# Fitting a nanobody to a charged helix and its neighboring strand

How does a binder grip a small hydrophobic patch surrounded by charges of both signs? It has to cover the nonpolar surface while leaving each nearby charge with either water or a suitable partner. That is the problem at this site on an AP2/ERF domain-containing protein from Bacteroidota. All structures and outcomes here are computed predictions that have not been checked by experiment.

Target sequence: MEKKGRPATKPPTLKEGFYLEVRSKGSSTGVKIRRDTKAEMEFAVRQYEKSKTVTYLGEVKAGRWVDGKNAGKKT

Starting nanobody (VHH): QVQLQESGGGLVQAGGSLRLSCAGSGRTDSIGTWAWFRQAPGKEREFVSSIYVKINFIVYRDSVKGRFTIARDNAANAVYLQMNSLKPEDTAVYYCAARLRGSDEYYWGQGTQVTVSS

Numbering runs sequentially along each chain, without an antibody scheme. A target helix presents Met41 and Val45 among Lys38, Glu42, Arg46, Glu49 and Lys50, and a neighboring strand carries Val54, Thr55 and Tyr56. The binder's CDR2 loop spans helix and strand, while CDR3 meets target Arg46. Each trial edits the running best, initially the starting nanobody.

## The loops around the helix

Trial 1 changes binder glycine 32 to alanine and valine 53 to leucine, which, per the model, probably impairs recognition. Neither original residue touches the target steadily, yet the variant has no reliable pose. The contacts do not explain this, and both edits are dropped.

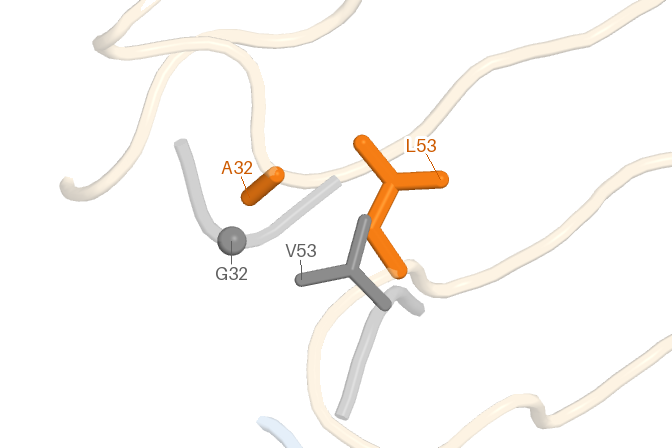
Glycine 32 to alanine and valine 53 to leucine, with old side chains gray and new ones orange; target residues, blue in close-ups, are too distant to appear here. Only one of the repeated predictions is pictured each time, with dashes for its possible hydrogen bonds; the text follows the consensus of the predictions, so the two can differ.

Trial 2 changes binder arginine 99 to glutamate, and predicted affinity is far lower than for the running best. Arg99 lies against target Arg46, so reversing its charge looks attractive, but the model cannot place the variant with confidence. The arginine's packing may outweigh the repulsion, and the helix also carries glutamates that could repel an acid.

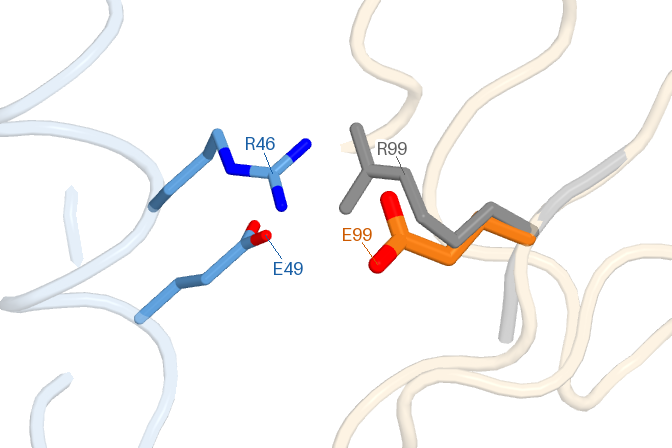
Arginine 99 to glutamate, laid onto the earlier pose beside target Arg46 and Glu49.

With phenylalanine 57 to leucine in trial 3, the binder is expected to bind less tightly. The ring covers target Lys38, Met41, Glu42 and Tyr56, whereas the leucine variant has no dependable placement. In this version of the loop, the smaller side chain may supply too little packing.

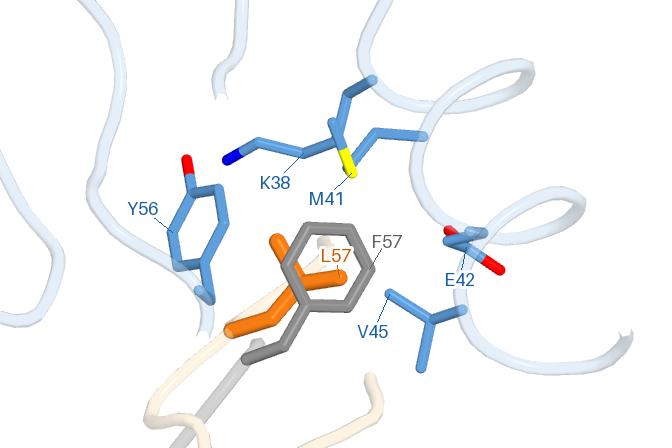
Phenylalanine 57 to leucine, with target Lys38, Met41, Glu42, Val45 and Tyr56.

For trial 4, binder tyrosine 106 to aspartate, the predicted change in binding is a large decrease. The tyrosine has no steady target contact to lose, so the variant's uncertain pose is unexplained. The ring might support the shape of CDR3.

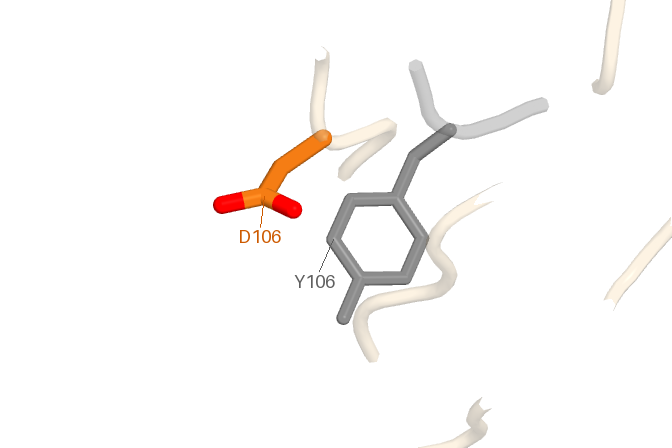
Tyrosine 106 to aspartate, with no target residue near enough to draw.

In trial 5, the binder with tyrosine 52 to histidine is predicted to roughly match the running best. Tyrosine hydrogen-bonds to target Glu42 and rests against Glu42, Val45 and Arg46. Histidine keeps the Val45 contact and instead touches and hydrogen-bonds to target Glu49, while binder Arg99 gains a salt bridge to Glu42. The polar partners seem to trade about evenly, and tyrosine stays.

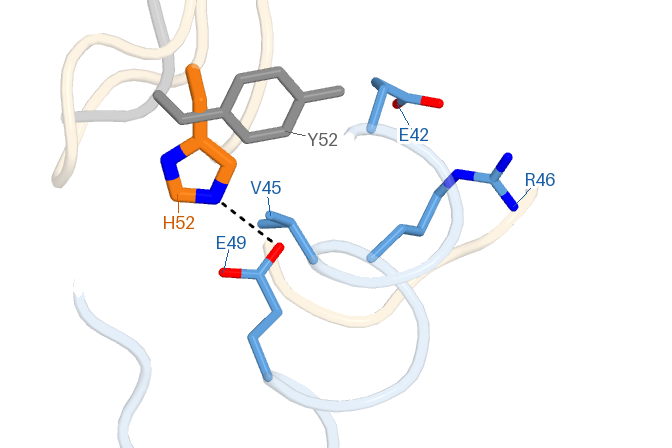
Tyrosine 52 to histidine, with target Glu42, Val45, Arg46 and Glu49.

With isoleucine 55 to valine and glycine 102 to tyrosine in trial 6, the modelled binder holds the target far less firmly. Ile55 nestles against target Val45, Val54 and Tyr56, and Gly102 grazes target Glu49 and Lys50. No clear pose remains. Lost hydrophobic reach or crowding at the helix could each be responsible.

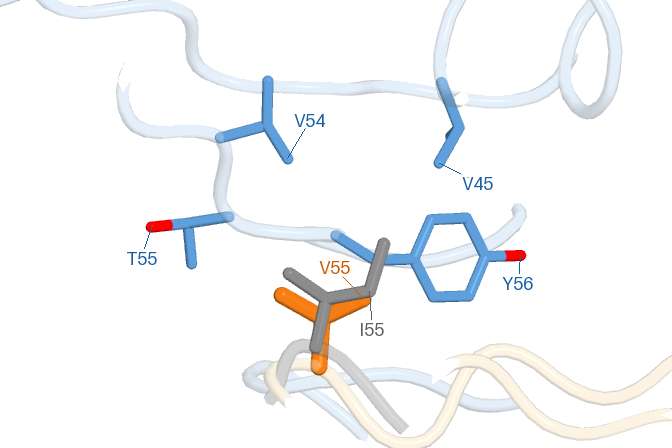
Isoleucine 55 to valine, laid onto the earlier pose beside target Val45, Val54, Thr55 and Tyr56.

Trial 7 changes binder aspartate 104 to leucine, which the model suggests severely impairs recognition. Aspartate forms a salt bridge with target Arg46, and the variant cannot be placed reliably. Leucine plausibly leaves that arginine without a countercharge, close to the binder's own Arg99.

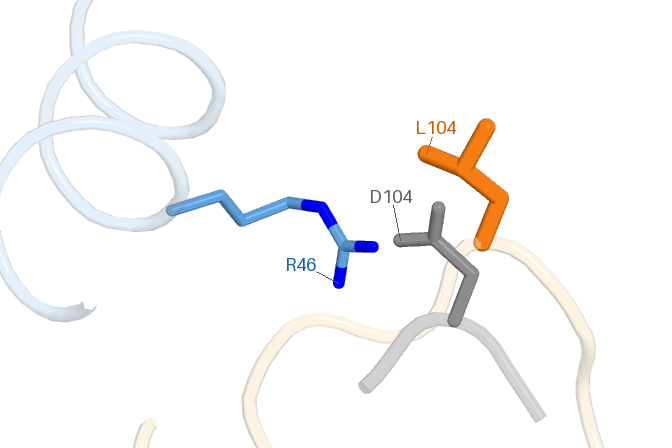
Aspartate 104 to leucine, with target Arg46.

Trial 8 combines binder tyrosine 52 to valine with arginine 101 to aspartate, and computed affinity falls far below the running best. Valine cannot reproduce the tyrosine's hydrogen bond to target Glu42 and offers less surface to the helix. That may explain the unsettled pose, although Arg101, which has no steady contact here, could matter indirectly.

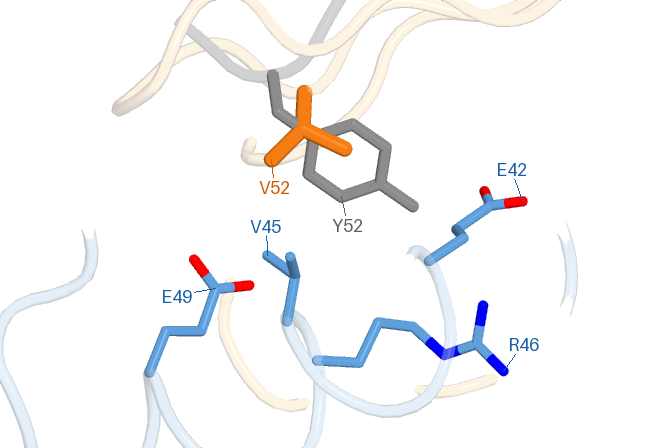
Tyrosine 52 to valine, with target Glu42, Val45, Arg46 and Glu49.

## The strand and the end of the helix

With asparagine 56 to tyrosine and phenylalanine 57 to threonine in trial 9, the binder is expected to bind much less tightly. Asn56 only brushes target Tyr56, while Phe57 bridges helix and strand. The variant has no convincing pose. A small polar threonine may cover target Met41 poorly, but the two edits cannot be separated.

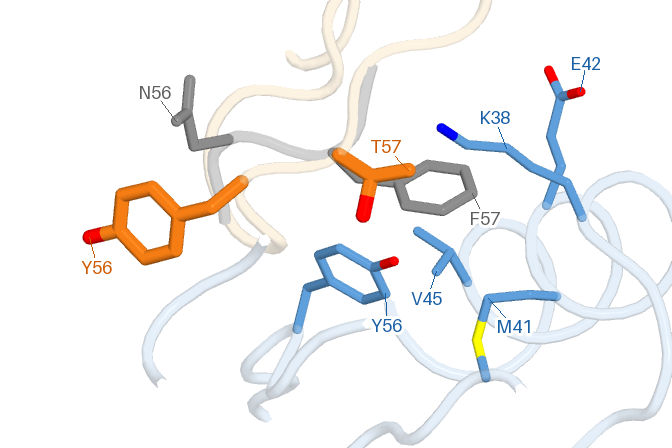
Asparagine 56 to tyrosine and phenylalanine 57 to threonine, laid onto the earlier pose near target Met41, Glu42 and Tyr56.

For trial 10, binder asparagine 56 to phenylalanine, the prediction is an increase in binding. A glancing contact with target Tyr56 gives way to packing against target loop residues Gly68 and Lys69. Binder Ile55 also trades its packing on target Tyr56 for a backbone-to-backbone hydrogen bond with it. Glycine's exposed backbone and lysine's hydrocarbon stem can both accommodate a ring, which may help seat CDR2 along the strand. This variant becomes the running best.

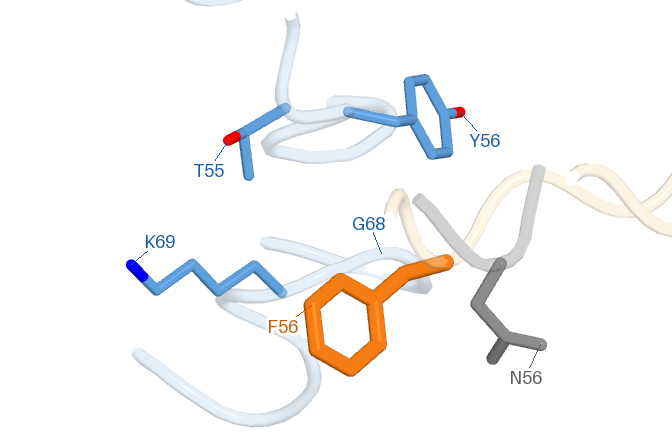
Asparagine 56 to phenylalanine, with target Thr55, Tyr56, Gly68 and Lys69.

In trial 11, the binder with glycine 102 to tryptophan is predicted to underperform the running best by a wide margin. Glycine skims target Glu49 and Lys50, and with tryptophan the placement becomes uncertain. Either the indole lacks room or, perhaps, the loop needs backbone angles that favor glycine.

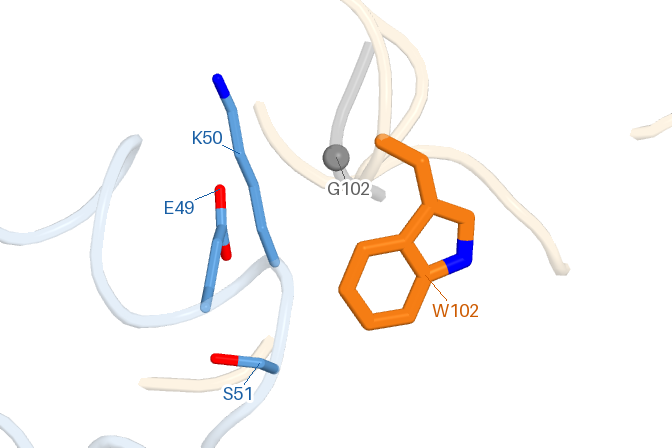
Glycine 102 to tryptophan, with target Glu49, Lys50 and Ser51.

With isoleucine 55 to threonine in trial 12, the binder's predicted hold is far weaker. Isoleucine touches target Val45 and Val54 while its backbone bonds to target Tyr56. Threonine could make the same backbone bond, yet yields no trustworthy pose, which suggests that the hydrophobic side chain matters.

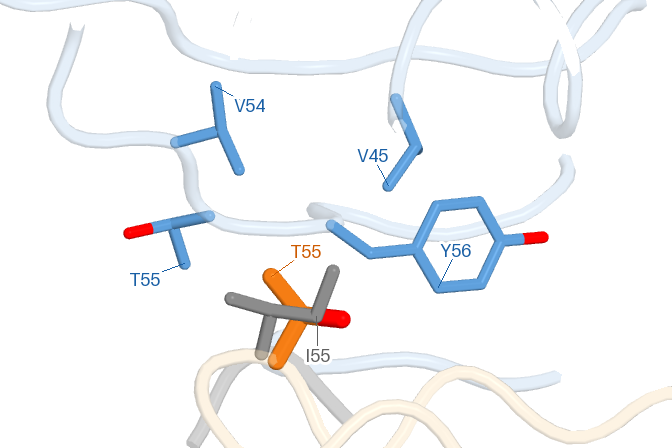
Isoleucine 55 to threonine, laid onto the earlier pose beside target Val45, Val54, Thr55 and Tyr56.

## The helix face and its charges

Trial 13 changes binder phenylalanine 57 to leucine and serine 103 to alanine, which, per the model, probably enhances recognition greatly. Leucine keeps the ring's contacts with target Met41 and Tyr56 but gives up Lys38 and Glu42. Alanine just reaches target Arg46, where serine had no steady contact. Binder Ile58 loses its backbone hydrogen bond to target Lys38, and binder Gly102 gains one to target Glu49, suggesting a shift along the helix.

Both edits are carried forward. The same leucine fares worse in trial 3, so its effect may depend on binder Phe56, Ala103 or both, and neither new edit can take sole credit.

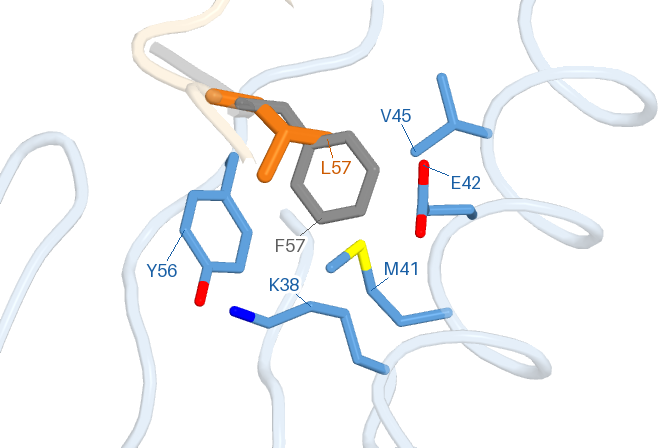
Phenylalanine 57 to leucine, with target Lys38, Met41, Glu42, Val45 and Tyr56.

Trial 14 changes binder threonine 33 to glutamate and alanine 103 back to serine, and predicted affinity is higher than for the running best. Thr33 has no steady contact, whereas Glu33 forms a salt bridge with target Arg46, despite lying near target Glu42. The restored serine gives up alanine's faint touch on Arg46.

Binder Tyr106 now hydrogen-bonds to Arg46, and binder Arg99 pairs with target Glu49. In exchange, binder Asp104 loses its bridge to Arg46, Tyr52 its packing on target Glu42, and Ile55 its packing on target Val45. The reorganized charge network plausibly explains the gain, though neither edit is tested alone. Both are kept.

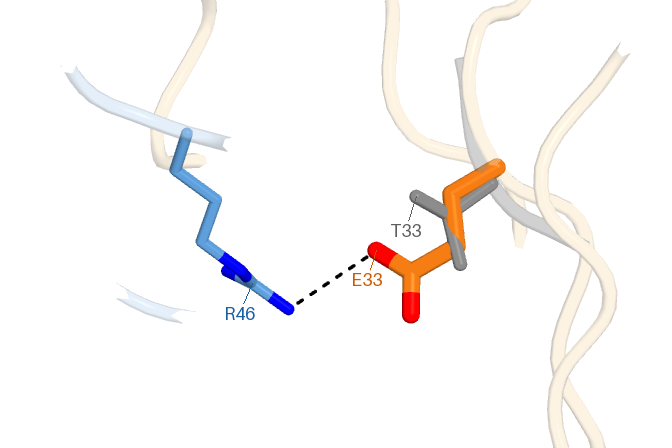
Threonine 33 to glutamate, with target Arg46.

With glycine 102 to leucine and tyrosine 106 to phenylalanine in trial 15, the binder is expected to bind far less tightly. Phenylalanine lacks the hydroxyl that bonds to target Arg46, and leucine may disturb the backbone bond to target Glu49. Either could account for the absence of a well-defined pose.

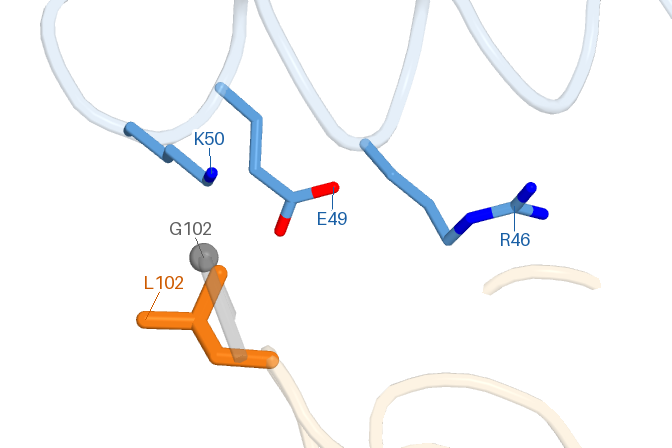
Glycine 102 to leucine, with target Arg46, Glu49 and Lys50.

## The flanks of the site

For trial 16, binder phenylalanine 56 to tryptophan, the computed change in binding is essentially none. Both rings lie against target Thr55, Gly68 and Lys69. This surface apparently has room for a larger aromatic but little more to offer it, so phenylalanine stays.

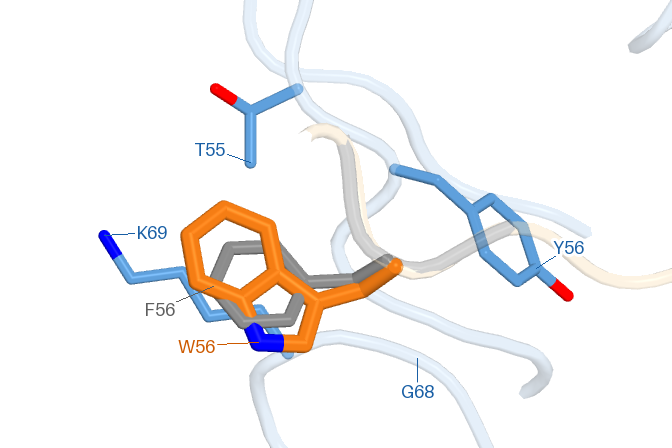
Phenylalanine 56 to tryptophan, with target Thr55, Tyr56, Gly68 and Lys69.

In trial 17, the binder with isoleucine 55 to leucine and glycine 102 to alanine is predicted to fall far short of the running best. Leucine retains the contact with target Val54 and the backbone bond to target Tyr56, but loses Thr55. Alanine lacks glycine's backbone bond to target Glu49, merely brushing it and Lys50, and binder Arg101 no longer rests on Glu49. Even conservative edits seem to loosen these flanks, though their shares of the loss are unknown.

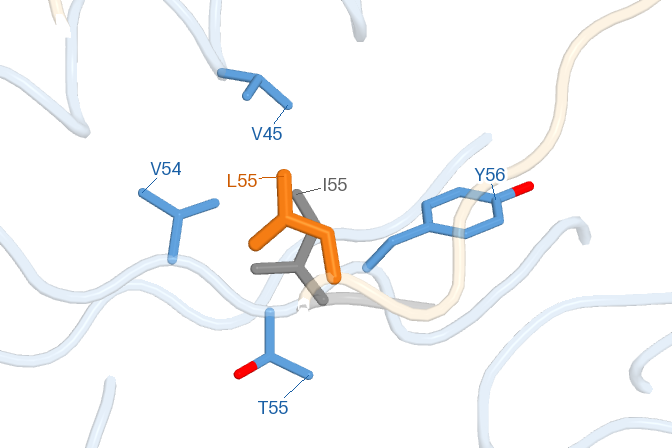
Isoleucine 55 to leucine, with target Val45, Val54, Thr55 and Tyr56.

## The whole interface

The overall best is the design from trial 14, predicted to bind far better than the start and with a confidently modelled interface. It carries threonine 33 to glutamate, asparagine 56 to phenylalanine and phenylalanine 57 to leucine.

Final sequence: QVQLQESGGGLVQAGGSLRLSCAGSGRTDSIGEWAWFRQAPGKEREFVSSIYVKIFLIVYRDSVKGRFTIARDNAANAVYLQMNSLKPEDTAVYYCAARLRGSDEYYWGQGTQVTVSS

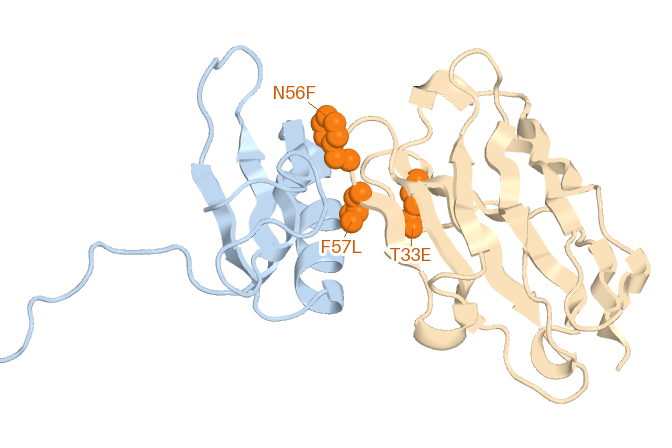
The final complex, with the target pale blue, the binder pale orange and the side chains that differ from the start as orange spheres.

The predictions favor a hydrophobic stretch in CDR2. Binder Ile55 lies on target Val54 and Thr55, with its backbone bonded to the strand. An aromatic at binder position 56, phenylalanine or tryptophan, covers target Gly68 and Lys69. Binder Leu57 meets target Met41 and Tyr56, although phenylalanine is preferred there in the starting loop.

Along the helix, they favor partners for both kinds of charge. Binder Glu33 and Tyr106 engage target Arg46, binder Arg99 pairs with target Glu49, and binder Asp104 ends up paired with target Lys50. Binder position 52 suits a ring that can hydrogen-bond, tyrosine or histidine, over target Val45. Glycine at binder position 102 brings the backbone up to Glu49.

The model disfavors reversing the charge of binder Arg99, making Asp104 hydrophobic, making Ile55 polar or replacing Tyr106 with an acid. Every variant with a side chain at position 102 is also predicted to bind far worse, though only tryptophan is tested alone, so glycine remains the best-supported choice there.